Side-chain substitutions in a minibinder against an enterococcal FeS cluster biogenesis protein

The target was an FeS cluster biogenesis domain-containing protein from Enterococcus.

Target sequence: MLTLEISPEVAKKITDFKGPNERILLDHEDGQGPFVDHAISCQLNPNFSLLFVDQTYTDAELSDYKLKVETNIGPIFLKESATRLLDQDNRLVIEPTYKRVQLKSDGGILAQDIAFVKKSKDTIRG

Starting binder sequence: SVRNYIYIIYRKFRRLNPKVSDKFQRNVKLKFKVEDGKPIFEVKYKGKVYKFKRLLKFIDKIYEIYEKLQ

Backbone model:
Amino acid sequence: MLTLEISPEVAKKITDFKGPNERILLDHEDGQGPFVDHAISCQLNPNFSLLFVDQTYTDAELSDYKLKVETNIGPIFLKESATRLLDQDNRLVIEPTYKRVQLKSDGGILAQDIAFVKKSKDTIRG
Amino acid sequence: SVRNYIYIIYRKFRRLNPKVSDKFQRNVKLKFKVEDGKPIFEVKYKGKVYKFKRLLKFIDKIYEIYEKLQ
């Protein structure tokens, strides 16, 4: 079973960003699920990101995120295809030069810049 | 990088089954190149060359071949 450890610095960023009753997903672009971005053309990486999904999305709509990973800050959900991309033991850390959130393992950097994104069907009017 | 994903895959294959991992490395050639500014991922297996434009499709093929070698 793969593991995901959240560094204290990333844990603080997550806590500061997360709203109540949001589910955290570590998403990647595999063409499946409700958050597919057909305009993404990045061919060299899977575009890992952290999605903070509120209760406007049902469990049925999120059914592709079946892989539950318990972390030091609670559960994070992934699509099963992530097991082909990730190492056995993975970490989210802050990269010291540009202060970007990176996904890495002992095998190297898996994603250099993890975006934090809110997902809600309730659009805030601007 | 692509090299990191390939390295991680080889580590996982060795942990799962060292004999199949050795067979994979003897029978499969993996290549990454850039042509006209675009990435091309290649898998050579049993005299055939499979080409992919996306990393995930390339990795899916690698796992497919590993399963065939079990």
């Amino acid at each position: 079973m793969l593991t995901l450890e959240i560094s204290p610095e990333v844990a603080k960023k997550i806590t500061d960003f997360k709203g109540p009753n949001e589910r955290i997903l570590l998403d990647h672009e595999d063409g499946q699920g409700p958050f597919v971005d057909h305009a993404i053309s990045c061919q060299l990486n899977p575009n890992f990101s952290l999605l903070f999904v509120d209760q406007t999305y049902t469990d049925a709509e999120l059914s592709d995120y079946k892989l539950k990973v318990e972390t030091n800050i609670g559960p994070i959900f992934l699509k099963e295809s992530a097991t082909r991309l990730l190492d056995q033991d993975n970490r989210l850390v802050i990269e010291p030069t540009y202060k970007r959130v990176q996904l890495k393992s002992d095998g190297g950097i898996l994603a250099q810049d993890i975006a934090f994104v809110k997902k809600s069907k309730d659009t805030i009017r601007g | 990088s692509v090299r990191n994903y390939i390295y991680i895959i080889y580590r996982k294959f060795r942990r799962l089954n060292p004999k199949v991992s050795d067979k994979f490395q003897r029978n499969v050639k993996l290549k990454f190149k850039v042509e006209d500014g675009k990435p091309i991922f290649e898998v050579k297996y049993k005299g055939k060359v499979y080409k992919f434009k996306r990393l995930l499709k390339f990795i899916d093929k690698i796992y497919e071949i590993y399963e065939k070698l079990q």

All complexes were modeled, and the binding outcomes drawn from them are predictions rather than measurements.

The modeled complex suggested that Ile8Thr/Asn27Leu/Ile59Val/Asp60Asn tightened binding relative to the starting design. In the binder's first helix, the smaller Thr8 stayed against target Asp87 but gave up contact with Gly107 and Leu110, while binder Arg11 gained a salt bridge to target Asp106. In the third helix, Val59 still packed against target Arg84, and Asn60 replaced a salt bridge to that arginine with a hydrogen bond. Position 27 lay off the interface. No single substitution could be credited, and all four were carried forward as the parent.

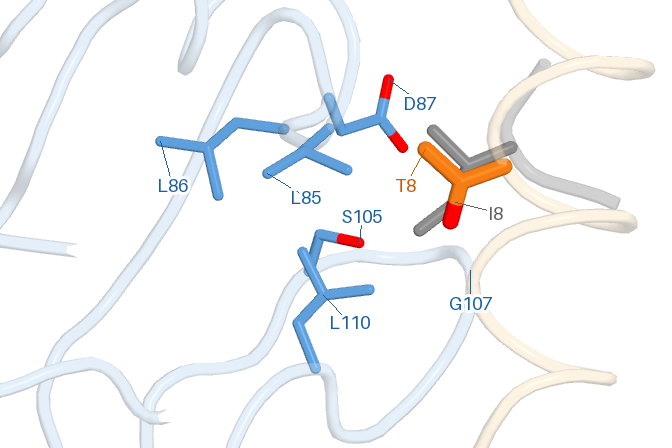
Ile8Thr near target Asp87, Gly107 and Leu110, with the old side chain in gray, the new in orange and target residues in blue. These views use one predicted model apiece and draw its polar contacts as dashes; a bond that most other predictions lack is treated as absent in the text.

Modeling suggested that, upon Arg15Pro/Pro39Glu/Leu55Tyr/Leu56Arg, the binder lost much of its affinity. No reliable docking arrangement emerged, so the explanation rested on the parent's contacts. Proline removed the salt bridge to target Asp87 and may have distorted the first helix. The other substitutions put charged or bulkier groups where the binder had rested on target Leu44, Pro46 and Leu85.

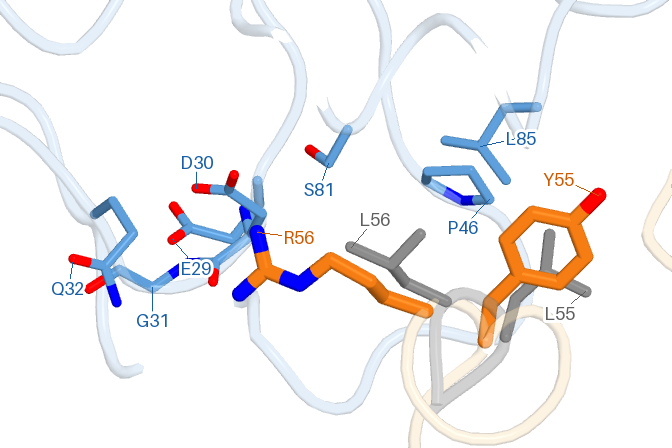
Leu56Arg and Leu55Tyr laid onto the parent's pose, near target Asp30, Pro46, Ser81 and Leu85.

Binding under Thr8Phe/Leu27Asn/Asn60Asp/Lys61Phe was predicted to be severely impaired, and the mutant could not be placed with confidence. Two substitutions restored starting residues, and Lys61 had made no lasting target contact. Suspicion therefore fell on Phe8, whose ring may have been too large for the space beside target Asp87.

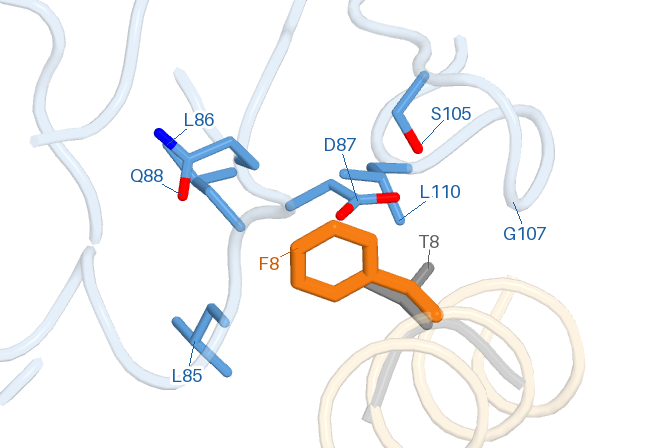
Thr8Phe laid onto the parent's pose, near target Leu86, Asp87, Gly107 and Leu110.

The modeled complex indicated that Phe41Leu strengthened binding. Phe41, on the binder's second strand, had only grazed target Leu44, whereas leucine packed against it. Binder Val2 also reached Leu44, Leu55 formed a backbone hydrogen bond with it, and binder Tyr5 gained contact with target Phe48. The branched side chain probably let this hydrophobic loop residue settle more snugly into the binder. This mutant became the parent.

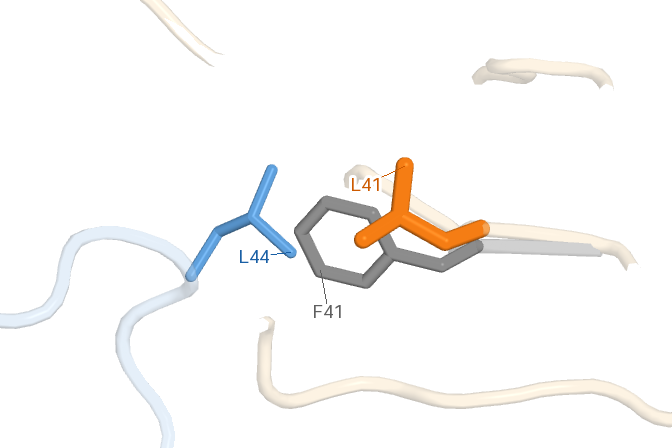
Phe41Leu beside target Leu44.

Upon Lys12Arg/Leu56Ala/Asn60Ala, modeling suggested a large loss of affinity. Lys12 had donated hydrogen bonds to the backbone of target Thr83 and Leu86, but arginine kept only the first. Ala56 no longer reached target Ser81 or Leu85, and Ala60 could not hydrogen-bond to Arg84. The grip on this target helix thus appeared to weaken from several sides at once.

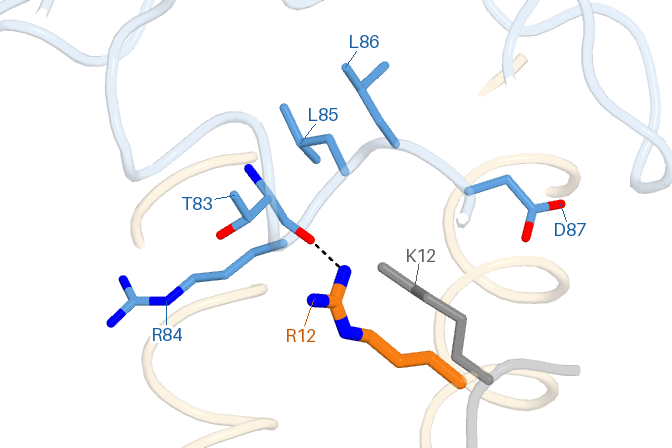
Lys12Arg beside target Thr83, Arg84 and Leu86.

Binding under Leu16Glu was expected to be greatly impaired. Neither residue made steady contact with the target, so the effect was presumably indirect. Further along the same helix, binder Asn4 lost its hold on target Gly108 and Ile109, and Tyr5 left Phe48, although Tyr5 and Thr8 found new hydrogen bonds. These shifts did not clearly explain so large a loss.

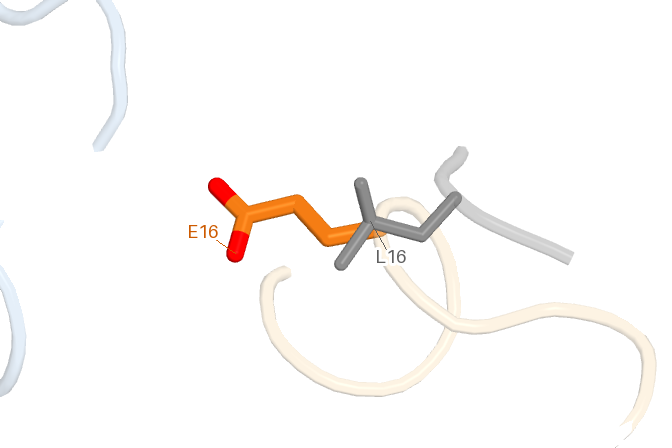
Leu16Glu, with no target residue close enough to be drawn.

The modeled complex suggested that Ser1Thr/Tyr7Arg/Arg11Lys/Leu56Arg loosened binding. Position 1 remained marginal, and Arg7 added a hydrogen bond to the backbone of target Gly107. Lys11, despite its positive charge, lost the salt bridges to target Asp87 and Asp106, perhaps because it lacked arginine's reach and broad guanidinium group. Arg56 bonded to the backbone of target Asp30 but left Ser81 and Leu85.

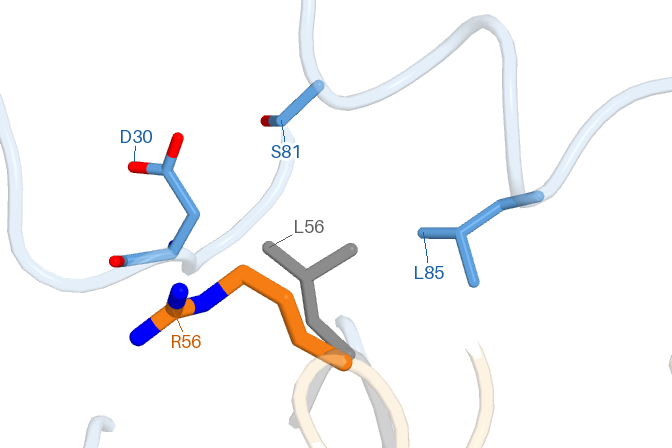
Leu56Arg near target Asp30, Ser81 and Leu85.

Modeling suggested that, upon Val2Ala/Arg11Ser/Arg15Gln/Leu56Met, affinity fell steeply. Removing both arginines abolished the salt bridges to target Asp87 and Asp106, which was plausibly the main cost. Ala2 was also too short to pack well on target Leu44, while Met56 kept Asp30 and Leu85 but lost Ser81.

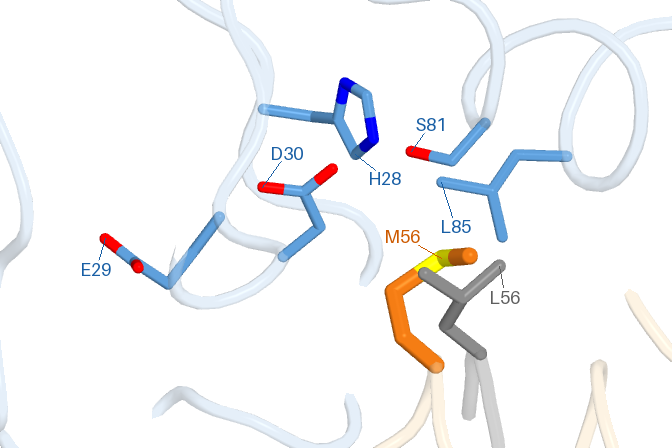
Leu56Met near target Asp30, Ser81 and Leu85.

Binding under Gln25Glu was predicted to be essentially preserved. This position in the binder's second helix had no persistent target contact with either residue, so the added charge apparently had little to act on. The parent was retained.

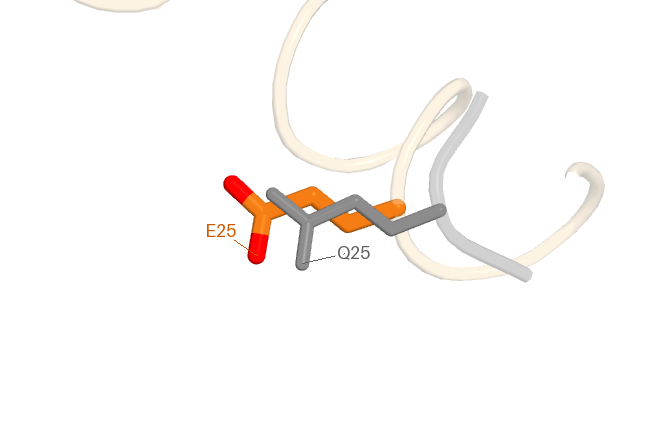
Gln25Glu, with no target residue near enough to show.

The modeled complex implied that Arg3Met/Ser21Phe/Lys38Arg left binding about the same. These positions, in the first two helices and the second strand, stayed clear of the target before and after substitution. The mutant was not taken forward.

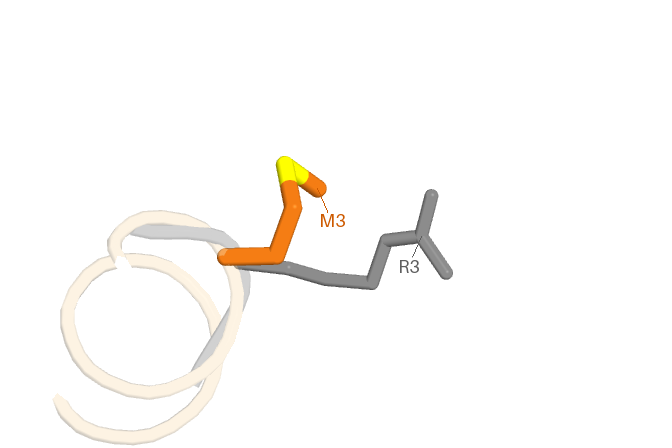
Arg3Met, with no target residue within drawing range.

Upon Asn4Met/Tyr5Pro/Arg11His/Leu55Phe, the modeled affinity dropped sharply. Asn4 and Tyr5 had hydrogen-bonded to the backbone of target Ile109 and Leu110, respectively, and both bonds disappeared. Pro5 also gave up target Phe48 and Leu85, and His11 formed neither aspartate salt bridge. Phe55 still packed on target Pro46 and Leu85 but lost the backbone bond to Leu44. New hydrogen bonds from binder Thr8 evidently did not compensate.

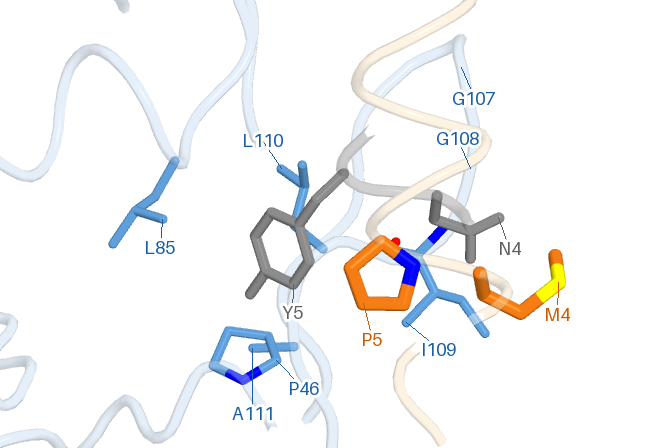
Tyr5Pro and Asn4Met near target Pro46, Leu85, Ile109 and Leu110.

Binding under Arg11Lys/Lys12Gln/Tyr63Leu was predicted to be much weaker, and the binder adopted a different pose. Lys11 left the two target aspartates and took over the backbone bonds to Thr83 and Leu86 formerly made by Lys12. Gln12 made no stable contact, and Leu63 lost the tyrosine's packing on target Arg84. The exchange suggested that this stretch of backbone attracted a lysine amino group even when the binder had to move to supply it.

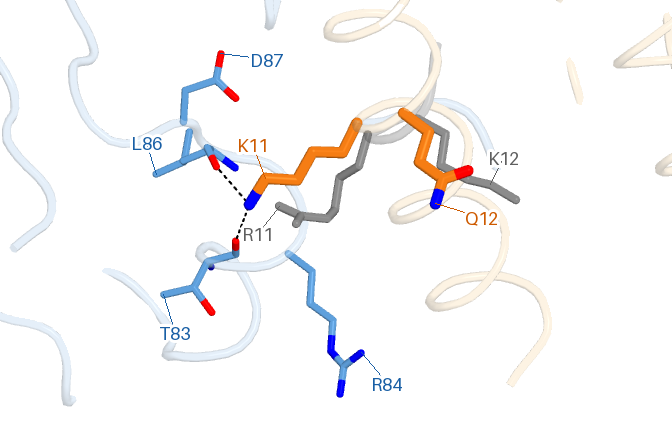
Arg11Lys and Lys12Gln near target Thr83, Leu86 and Asp87, with the parent laid onto the new pose.

The modeled complex suggested that Ser1Asn/Arg11Lys/Pro39Phe/Asn60His greatly loosened binding. The pose again changed, with Lys11 bonded to the backbone of target Thr83 and Leu86, although this time Lys12 had not been replaced. Phe39 lost target Leu44, His60 lost Arg84, and Asn1 lost a slight contact with Ile109. The recurrence pointed to Lys11 as a contributor, though it was never tested alone.

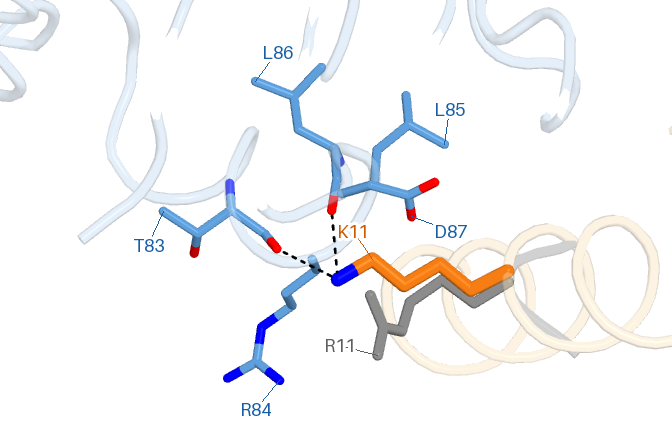
Arg11Lys near target Thr83, Leu86 and Asp87, with the parent laid onto the new pose.

Modeling suggested that, upon Arg54Thr, the binder roughly retained its affinity. This loop arginine had only brushed target Ser41, Gln43 and Leu44. Threonine packed on target Cys42, while binder Tyr5 lost contact with target Pro46, and the changes may have offset each other. The parent stood.

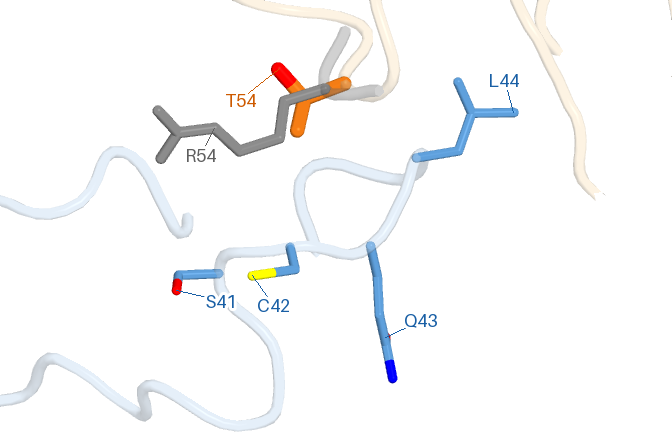
Arg54Thr beside target Ser41, Cys42, Gln43 and Leu44.

Binding under Gln25Glu/Lys31Glu/Leu56Gln was predicted to be improved. Neither glutamate engaged the target. Gln56 still packed on target Asp30 and Ser81, and its amide added hydrogen bonds to His28 and to both the side chain and backbone of Ser81. It relinquished target Leu85, which binder Val59 picked up. Glutamine plausibly suited this partly polar site, but its effect was not separated from those of the glutamates. All three substitutions entered the parent.

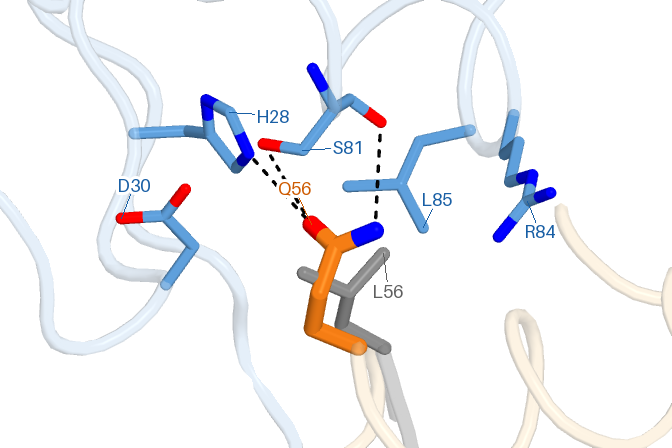
Leu56Gln among target His28, Asp30, Ser81 and Leu85.

The modeled complex indicated that Asp36Asn did not appreciably change binding. This binder loop residue stayed away from the target with or without its charge, and the substitution was not kept.

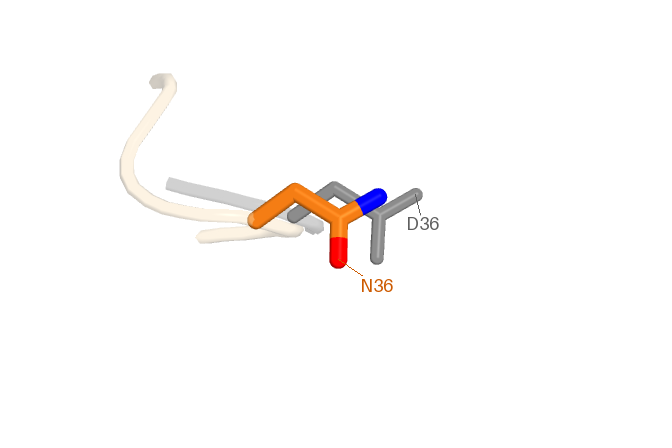
Asp36Asn, with no target residue close enough to appear.

Upon Leu16Glu/Phe32Lys/Gln56Leu, modeling suggested that affinity was about unchanged, and the parent remained in place. Lys32, on the first strand, lost the phenylalanine's contact with target Leu44. Leu56 traded the hydrogen bonds to target His28 and Ser81 for renewed packing on Leu85, so glutamine appeared dispensable. Glu16 again lay off the interface, and the contacts did not reveal why it was tolerated here after being so costly alone.

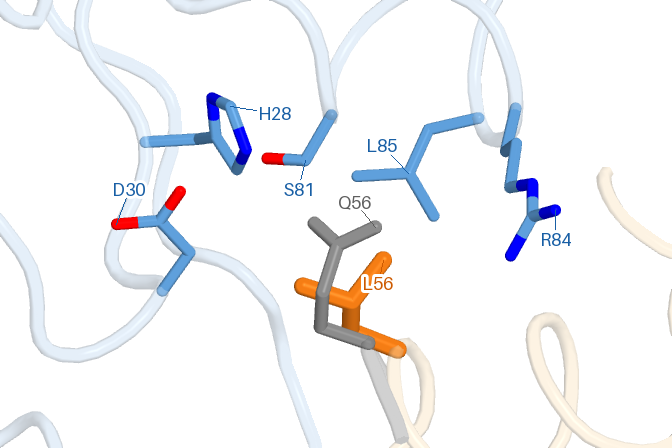
Gln56Leu among target His28, Asp30, Ser81 and Leu85.

The best design overall carried Ile8Thr/Gln25Glu/Asn27Leu/Lys31Glu/Phe41Leu/Leu56Gln/Ile59Val/Asp60Asn. It had a confidently modeled interface and was predicted to bind far better than the starting design.

Final binder sequence: SVRNYIYTIYRKFRRLNPKVSDKFERLVKLEFKVEDGKPILEVKYKGKVYKFKRLQKFVNKIYEIYEKLQ

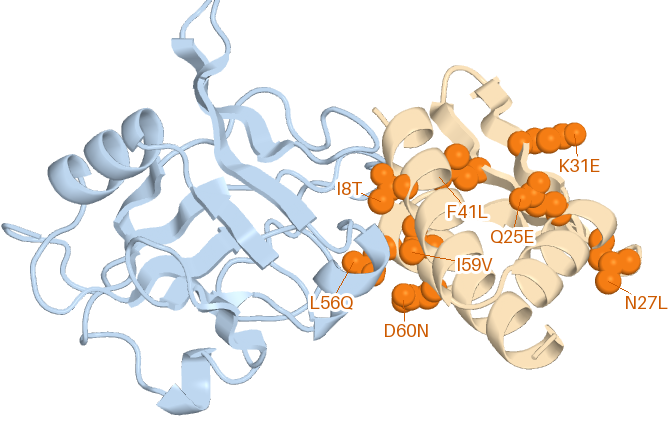
The final complex, with the target in pale blue, the binder in pale orange and side chains that differ from the start as orange spheres.

Taken together, the predictions favored a first helix that met the target with specific polar groups: Arg11 spanning target Asp87 and Asp106, Arg15 pairing with Asp87, and Lys12 bonding to the backbone of Thr83 and Leu86. They also favored Asn4 and Tyr5 against the backbone of target Ile109 and Leu110, with the tyrosine ring covering Pro46, Phe48 and Leu85, and a compact residue at binder position 8. Target Leu44 was best met by nonpolar side chains, namely binder Val2, Pro39, Leu41 and Leu55, with the Leu41 preference supported by a single substitution. In the third helix, the models accepted glutamine or leucine at position 56, and favored Val59, Asn60 and Tyr63 around target Arg84.

The predictions disfavored any tested replacement of Arg11, even lysine, as well as replacement of Lys12, proline in the first helix, an aromatic ring at position 8, and alanine or arginine at position 56. Each of these came from mutants with several substitutions and remained an inference. Positions away from the target were mostly tolerant, although the models cautioned against Glu16, which was strongly unfavorable in one background.